Client: What surface does this minibinder cover?

Consultant: It lies across helices and loops of Streptococcus thermophilus adenylate kinase, covering a hydrophobic patch, exposed backbone and several arginines. The structures are computed, and every verdict on binding comes from a prediction about the interface, not a measurement.

Client: The target sequence is: MNLLIMGLPGAGKGTQAAKIVEEFGVAHISTGDMFRAAMANQTEMGRLAKSFIDKGELVPDEVTNGIVKERLAESDIAEKGFLLDGYPRTIEQAHALDETLKALDIKLDGVINIEVNPESLVERLSGRFICRSCGSTYHKVFNPTKVEGTCDVCGGHEFFQREDDKPETVKRRLDVNIAQGEPIIAHYRELGLVSDIQGNQDIDDVFADVKKAIAAIK

The 82-residue starting binder is: MITEEVYNSLTEEQKEKLSDLLIKAQFEKDDDDDPIGVKTYKGRKVTVYREKGDGRIILHILNENNKDFSDEEAKEILLFLQ

Predicted starting complex, target first:
Amino acid sequence: MNLLIMGLPGAGKGTQAAKIVEEFGVAHISTGDMFRAAMANQTEMGRLAKSFIDKGELVPDEVTNGIVKERLAESDIAEKGFLLDGYPRTIEQAHALDETLKALDIKLDGVINIEVNPESLVERLSGRFICRSCGSTYHKVFNPTKVEGTCDVCGGHEFFQREDDKPETVKRRLDVNIAQGEPIIAHYRELGLVSDIQGNQDIDDVFADVKKAIAAIK
Amino acid sequence: MITEEVYNSLTEEQKEKLSDLLIKAQFEKDDDDDPIGVKTYKGRKVTVYREKGDGRIILHILNENNKDFSDEEAKEILLFLQ
Repeated sequence: MNLLIMGLPGAGKGTQAAKIVEEFGVAHISTGDMFRAAMANQTEMGRLAKSFIDKGELVPDEVTNGIVKERLAESDIAEKGFLLDGYPRTIEQAHALDETLKALDIKLDGVINIEVNPESLVERLSGRFICRSCGSTYHKVFNPTKVEGTCDVCGGHEFFQREDDKPETVKRRLDVNIAQGEPIIAHYRELGLVSDIQGNQDIDDVFADVKKAIAAIK
Repeated sequence: MITEEVYNSLTEEQKEKLSDLLIKAQFEKDDDDDPIGVKTYKGRKVTVYREKGDGRIILHILNENNKDFSDEEAKEILLFLQ
């Protein structure tokens, strides 16, 4: 089973990715982990990537695509399949992925797209607050402290909100992410590969729908 | 901002944490955060953001007044950023 997982920031993509990997035993391929592994193993692309990363330079798409190709050619992929997370992030990378899969004789089976209404995401992301003493994260609606004004972990009484979690900042980032993601999703929709999953549900209910979508592919 | 002099003074553990932070900045936030993150360090707000330009990522580790921490504080903060 060979899958992509996609979704806007705060849609619950990471939580669902972990559950898919646990349930189906696919190799979880996150972009950051691919780079860490390639650099640790000193592969050709890993050494090249390290030279950019350690200098604070953006890794060129050619190097990123090469690292993805190296990872997808490994034997565990043929045995287990994969869940690719955080790549592609551009339409150019999506086309590079199509070429790589074709060259490796790998079929992409589906794209799991976790949908959440952008207005709900602004509320979800902008409701976070953080204990100033220990850094524990809460949400005013979805994950409040057990006792109002008191941190569950350390008992502290001072909290703050991150600047990037304020509504206007969250909305601006979501607009950028929507614009970047639209061409990629449209590409896979034209191929008939996209399963849209309602993310405005409890975690277990979202995963129940994910399992139904994956079962319909097999 | 990490200068060449500061970088050369880092332990291998600090260099590894910096490399991991740069990977996070480039690949793991899905471009949904600028800043990369806000953390608490010894009761003080720490804001880390990337500045992207001309094919580079510059990390800014800022205090509650949006000013740089000292070089020594910045080195220590690297060990506590996830």

Each variant is compared with the best design so far, the reference. What about Glu28Asp, Asp32Glu and Val38Thr? Binder Glu28 pairs with target Arg36 near target Asp33, binder Asp32 has no stable partner, and binder Val38 rests on target Phe160 and Arg162.

Consultant: Together they are expected to hurt. No reliable placement of the binder emerges, so contacts cannot explain why.

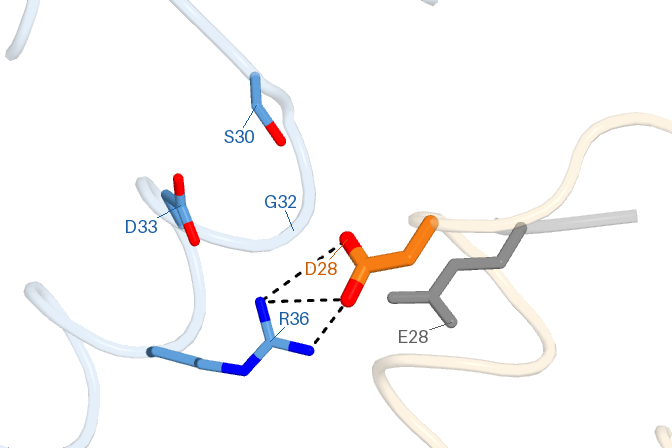
Glu28Asp beside target Asp33 and Arg36, with the old side chain gray, the new one orange and target residues blue. The close-ups each come from a single predicted structure, whose polar contacts are dashed; the text goes by what most predictions agree on, which may be fewer bonds.

Client: And Ser19Ala, Asp32Glu and Arg50Tyr? Of these binder positions, only Ser19, in the second helix, has a steady contact, hydrogen-bonding to target Asp54.

Consultant: The prediction is about level, so the start remains the reference. Alanine lacks serine's hydroxyl, but the modelled complex is too uncertain to interpret.

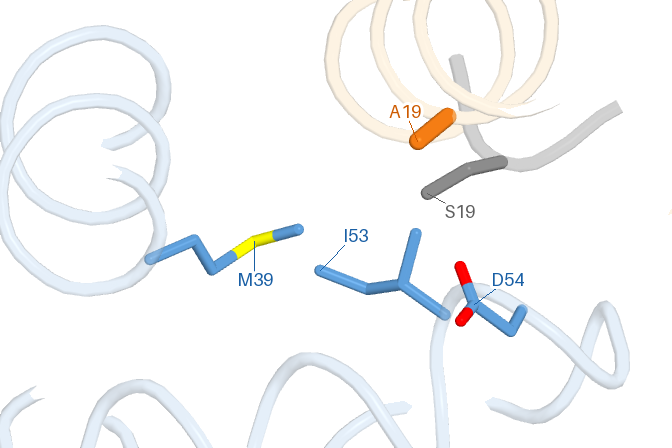
Ser19Ala near target Met39, Ile53 and Asp54.

Client: What of Phe27Trp, Asp31Tyr and Lys52Phe? Binder Phe27 nestles against target Thr31, Phe35 and Val59, binder Asp31 has no regular partner, and binder Lys52 touches target Leu58.

Consultant: The predicted effect is neutral, and none is kept. Where the new rings would sit is unresolved.

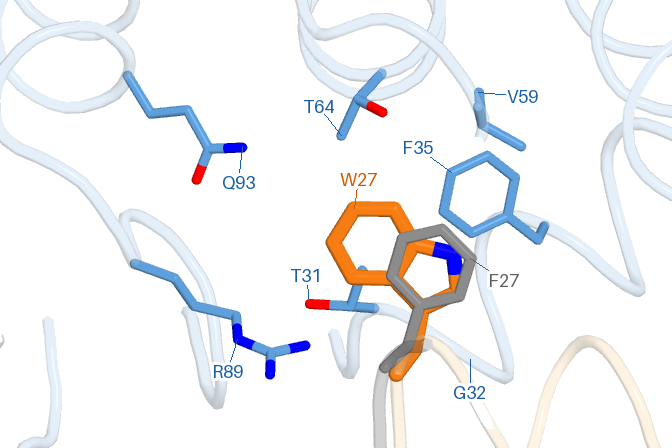
Phe27Trp among target Thr31, Phe35, Val59 and Arg89.

Client: How about Lys24Ser, Gly37Leu and Arg56Lys? Binder Lys24 grazes target Arg36, binder Gly37 has no lasting contact, and the binder's loop residue Arg56 forms a salt bridge with target Glu57.

Consultant: This variant comes out ahead in the prediction and becomes the reference. Binder Ser24 hydrogen-bonds to target Arg36, binder Lys56 leans on target Glu57, and binder Leu37 finds no partner. Removing a positive charge beside the target's arginine may help, though no mutation is isolated here.

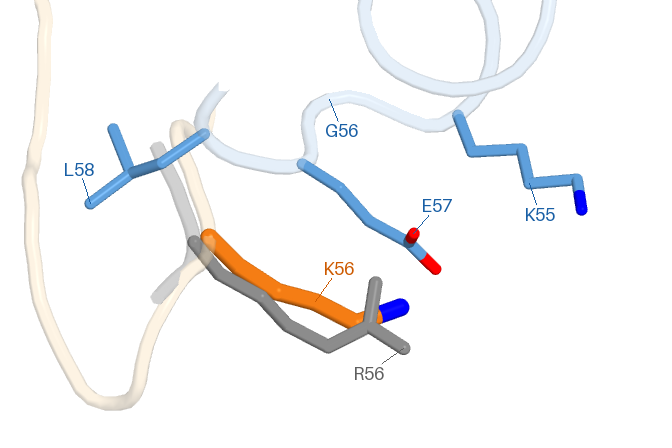
Arg56Lys beside target Lys55, Gly56, Glu57 and Leu58.

Client: What does Lys56Arg alone do, reversing the mutation next to target Glu57?

Consultant: It is predicted to weaken binding, so lysine stays. That suggests lysine contributes to the previous gain, but without a dependable pose the reason is unclear.

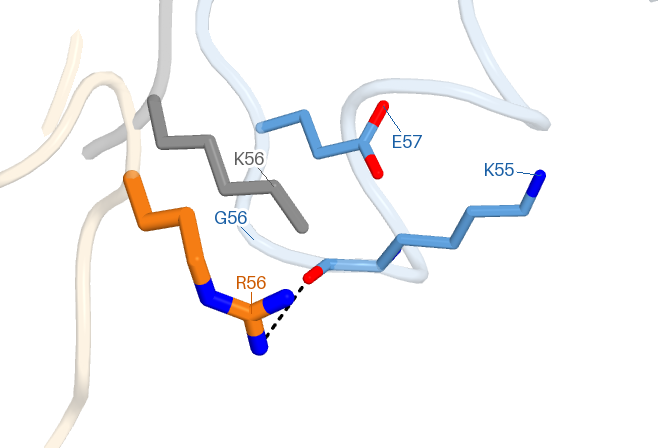
Lys56Arg near target Lys55, Gly56 and Glu57.

Client: And Lys52Thr, Gly55Val and Lys56Tyr? The binder's lysines touch target Leu58 and Glu57 respectively, and its Gly55 hydrogen-bonds to target Leu58, backbone to backbone.

Consultant: By the score it is roughly a tie, and the reference stands. Binder Val55 keeps the backbone bond and Tyr56 still meets target Glu57, but binder Thr52 disengages. Elsewhere, binder Ser24 loses its bond while binder Phe27 gains target Gly32, so gains and losses may cancel.

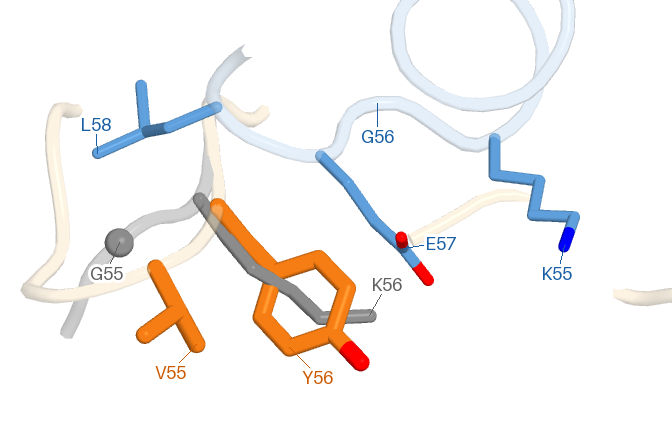
Lys56Tyr and Gly55Val by target Glu57 and Leu58, with the old binder overlaid on the new pose.

Client: What about Asp31Glu? This binder loop residue now lies against target Arg173.

Consultant: No real change is predicted, so aspartate stays. The longer side chain adds a salt bridge to target Arg173 and a hydrogen bond to target Asn177, perhaps offset by contacts lost at binder Ser24 and Lys56.

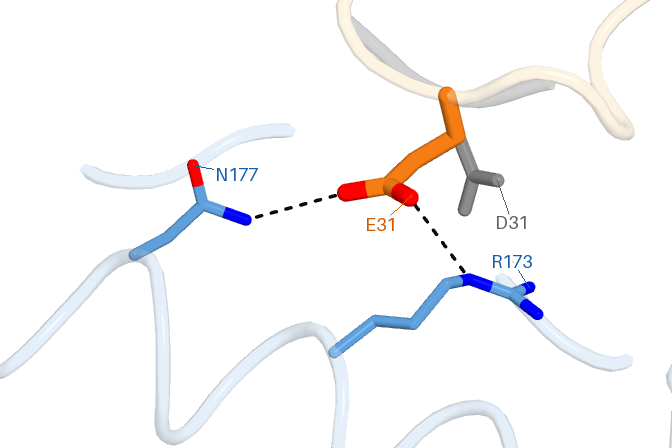
Asp31Glu by target Arg173 and Asn177, with the old binder overlaid on the new pose.

Client: Take Leu22Arg, Lys29Val and Asp34Glu. Binder Leu22 touches target Ile53, binder Lys29 skims target Arg89, and binder Asp34 pairs with target Arg173 but sits near the target's acidic Asp164.

Consultant: The set is predicted to strengthen binding and is carried forward. The binder shifts, and its Arg22 lies along target Ile53 and Gly56 while hydrogen-bonding to the backbone of target Ile53 and Asp54. Binder Val29 still skims target Arg89, and binder Glu34 has no steady partner. Arginine's nonpolar stem and polar tip plausibly suit this site, though relief of charge repulsion at the other positions could also matter.

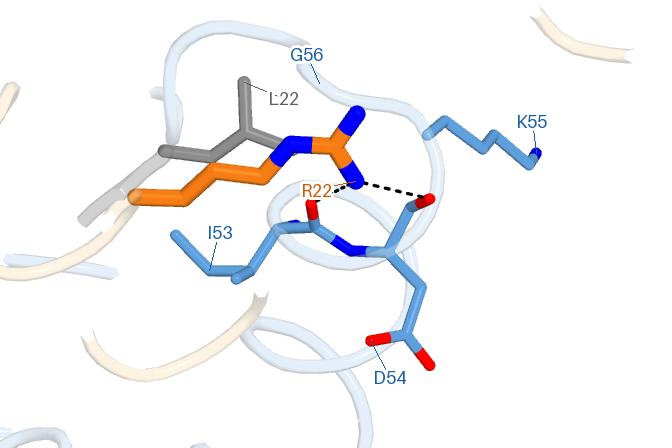
Leu22Arg alongside target Ile53, Asp54 and Gly56.

Client: How do Glu28Asp, Lys52Asp and Lys67Glu fare? Binder Glu28 contacts target Gly32 and Arg36, binder Lys52 rests on target Leu58, and binder Lys67 has no consistent contact.

Consultant: The variant is inferior by the score and is dropped. Binder Asp28 keeps the salt bridge, but binder Asp52 leaves target Leu58, the pose moves, and binder Gln26 loses its bond to the backbone of target Val59. Both variants containing Glu28Asp fall behind, hinting that the shorter acid fits poorly, but neither isolates it.

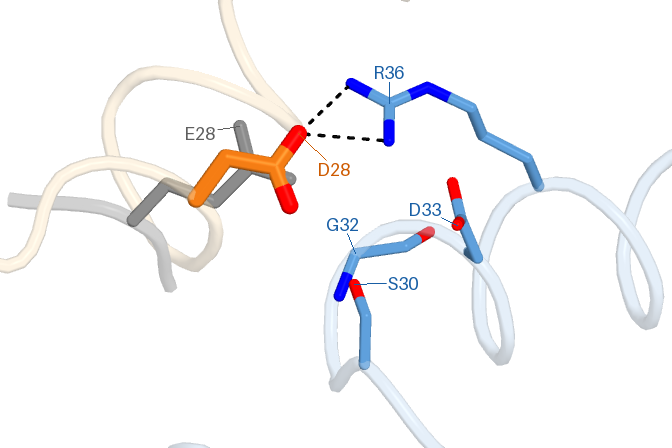
Glu28Asp near target Gly32, Asp33 and Arg36.

Client: And Lys45Phe, on the binder's second strand, where lysine has no stable target contact?

Consultant: The predicted effect is negative, so lysine is retained. The ring reaches target Arg132 and Glu158, but the binder shifts, separating its Ile23 from target Phe35 and breaking its Asp30 salt bridge with target Arg89. The new contact seems to come at the expense of established ones.

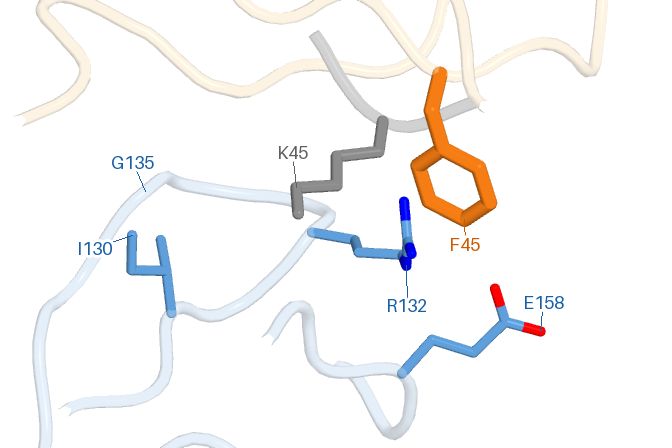
Lys45Phe near target Arg132 and Glu158.

Client: What about Gly55Thr, where the binder's loop bonds to the backbone of target Leu58?

Consultant: That is expected to help, and it joins the reference. The backbone bond persists, and binder Lys56 regains contact with target Glu57. Threonine may steady the loop, being less flexible than glycine. Valine could do likewise, but its effect is entangled with accompanying mutations.

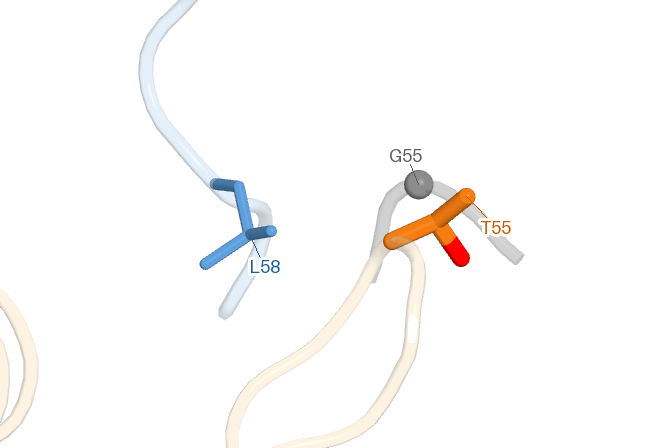
Gly55Thr beside target Leu58.

Client: And Asp33Glu? The binder's Asp33 forms salt bridges with target Arg128 and Arg173.

Consultant: The prediction hardly moves, and aspartate remains. Glutamate keeps those bridges and touches target Phe142, but approaches the target's acidic Asp165, which may cancel any benefit.

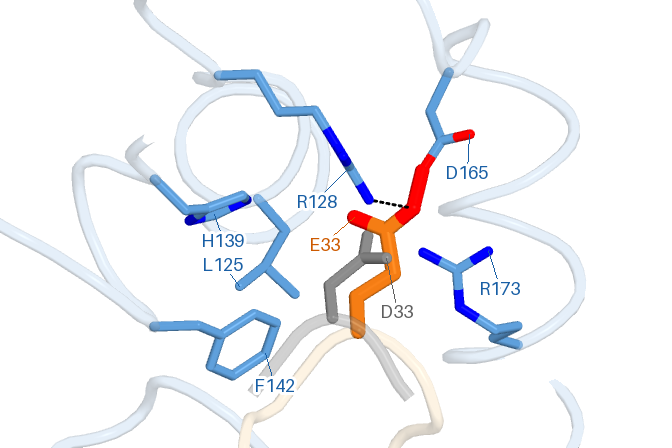
Asp33Glu among target Arg128, Phe142, Asp165 and Arg173.

Client: What of Arg22His, Asp33Tyr and Glu34Tyr? Binder Arg22 holds the backbone of target Ile53 and Asp54, binder Asp33 has those salt bridges, and binder Glu34 now touches target Phe142.

Consultant: This one comes out behind in the prediction and is set aside. Binder Tyr33 meets target Val170 and Arg173, and binder Tyr34 spreads over target Leu125, His139 and neighbors. However, binder His22 keeps only target Gly56, and salt bridges vanish at binder positions 31 and 33. Aromatic packing apparently cannot replace the lost polar interactions.

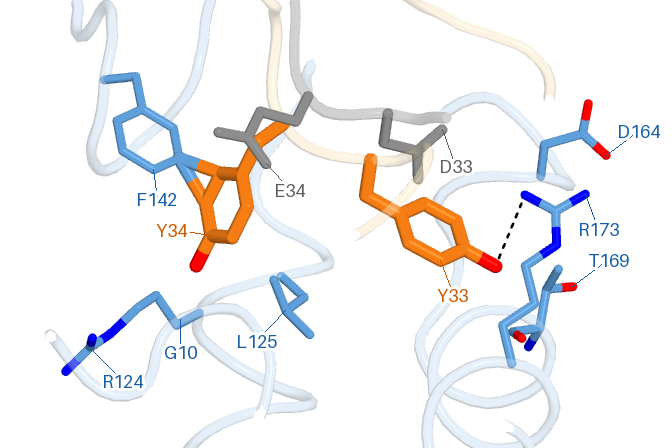
Asp33Tyr and Glu34Tyr among target Leu125, Phe142, Thr169 and Arg173.

Client: How about Ser19Ile, Val38Ile and Lys56Arg? In that order, the old residues hydrogen-bond to target Asp54, brush target Asn143 and lean on target Glu57.

Consultant: Predicted binding is about the same, so the reference holds. Binder Ile19 contacts target Met39 and Ile53, binder Ile38 settles against target Asn143, and binder Arg56 pairs with target Glu57. Since arginine alone is unfavorable in an earlier reference, the isoleucines may compensate, or the altered loop may tolerate it.

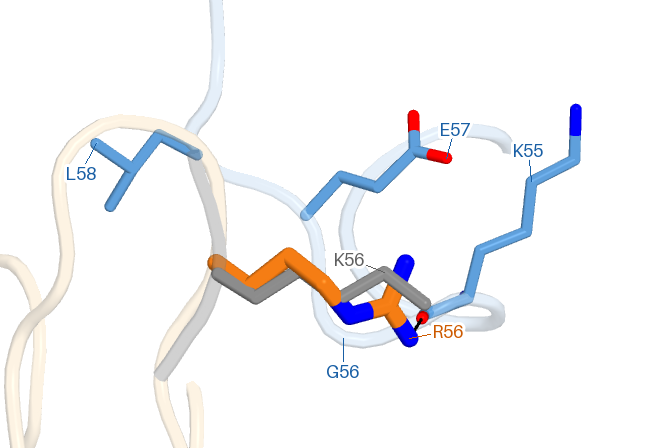
Lys56Arg alongside target Lys55, Gly56, Glu57 and Leu58.

Client: Which design is best overall?

Consultant: The one carrying Leu22Arg, Lys24Ser, Lys29Val, Asp34Glu, Gly37Leu, Gly55Thr and Arg56Lys. It is far superior to the start by the score, although confidence in its modelled interface is moderate.

Its sequence is: MITEEVYNSLTEEQKEKLSDLRISAQFEVDDDDEPILVKTYKGRKVTVYREKGDTKIILHILNENNKDFSDEEAKEILLFLQ

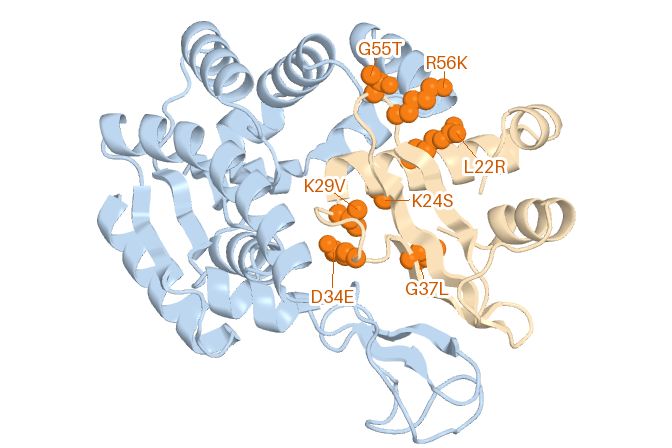
The final complex, with the target pale blue, the binder pale orange and side chains that differ from the start as orange spheres.

Client: So what does this target want from a binder?

Consultant: The predictions favor a helix that sets hydrophobic binder Ile23 and Phe27 against the patch around target Phe35, Ile53 and Val59. Polar residues flank them: binder Asp20, Ser24 and Glu28 engage target Arg36, while binder Arg22 and Gln26 hydrogen-bond to exposed target backbone. Binder Thr55 and Ile57 add backbone pairing with target Leu58 and Gly56. In single mutations, threonine is preferred to glycine at binder position 55, and lysine to arginine at 56.

They also favor an acidic loop, with binder Asp30 facing target Arg89, binder Asp31 facing target Arg173, and binder Asp33 between target Arg128 and Arg173. Lengthening the latter two acids brings no predicted gain.

The predictions disfavor phenylalanine at binder position 45. Less certainly, because the mutations come in groups, they disfavor shortening binder Glu28, or trading binder Arg22 and the loop acids for rings. Extra contacts appear to offer little when they displace those already holding the helix and loops.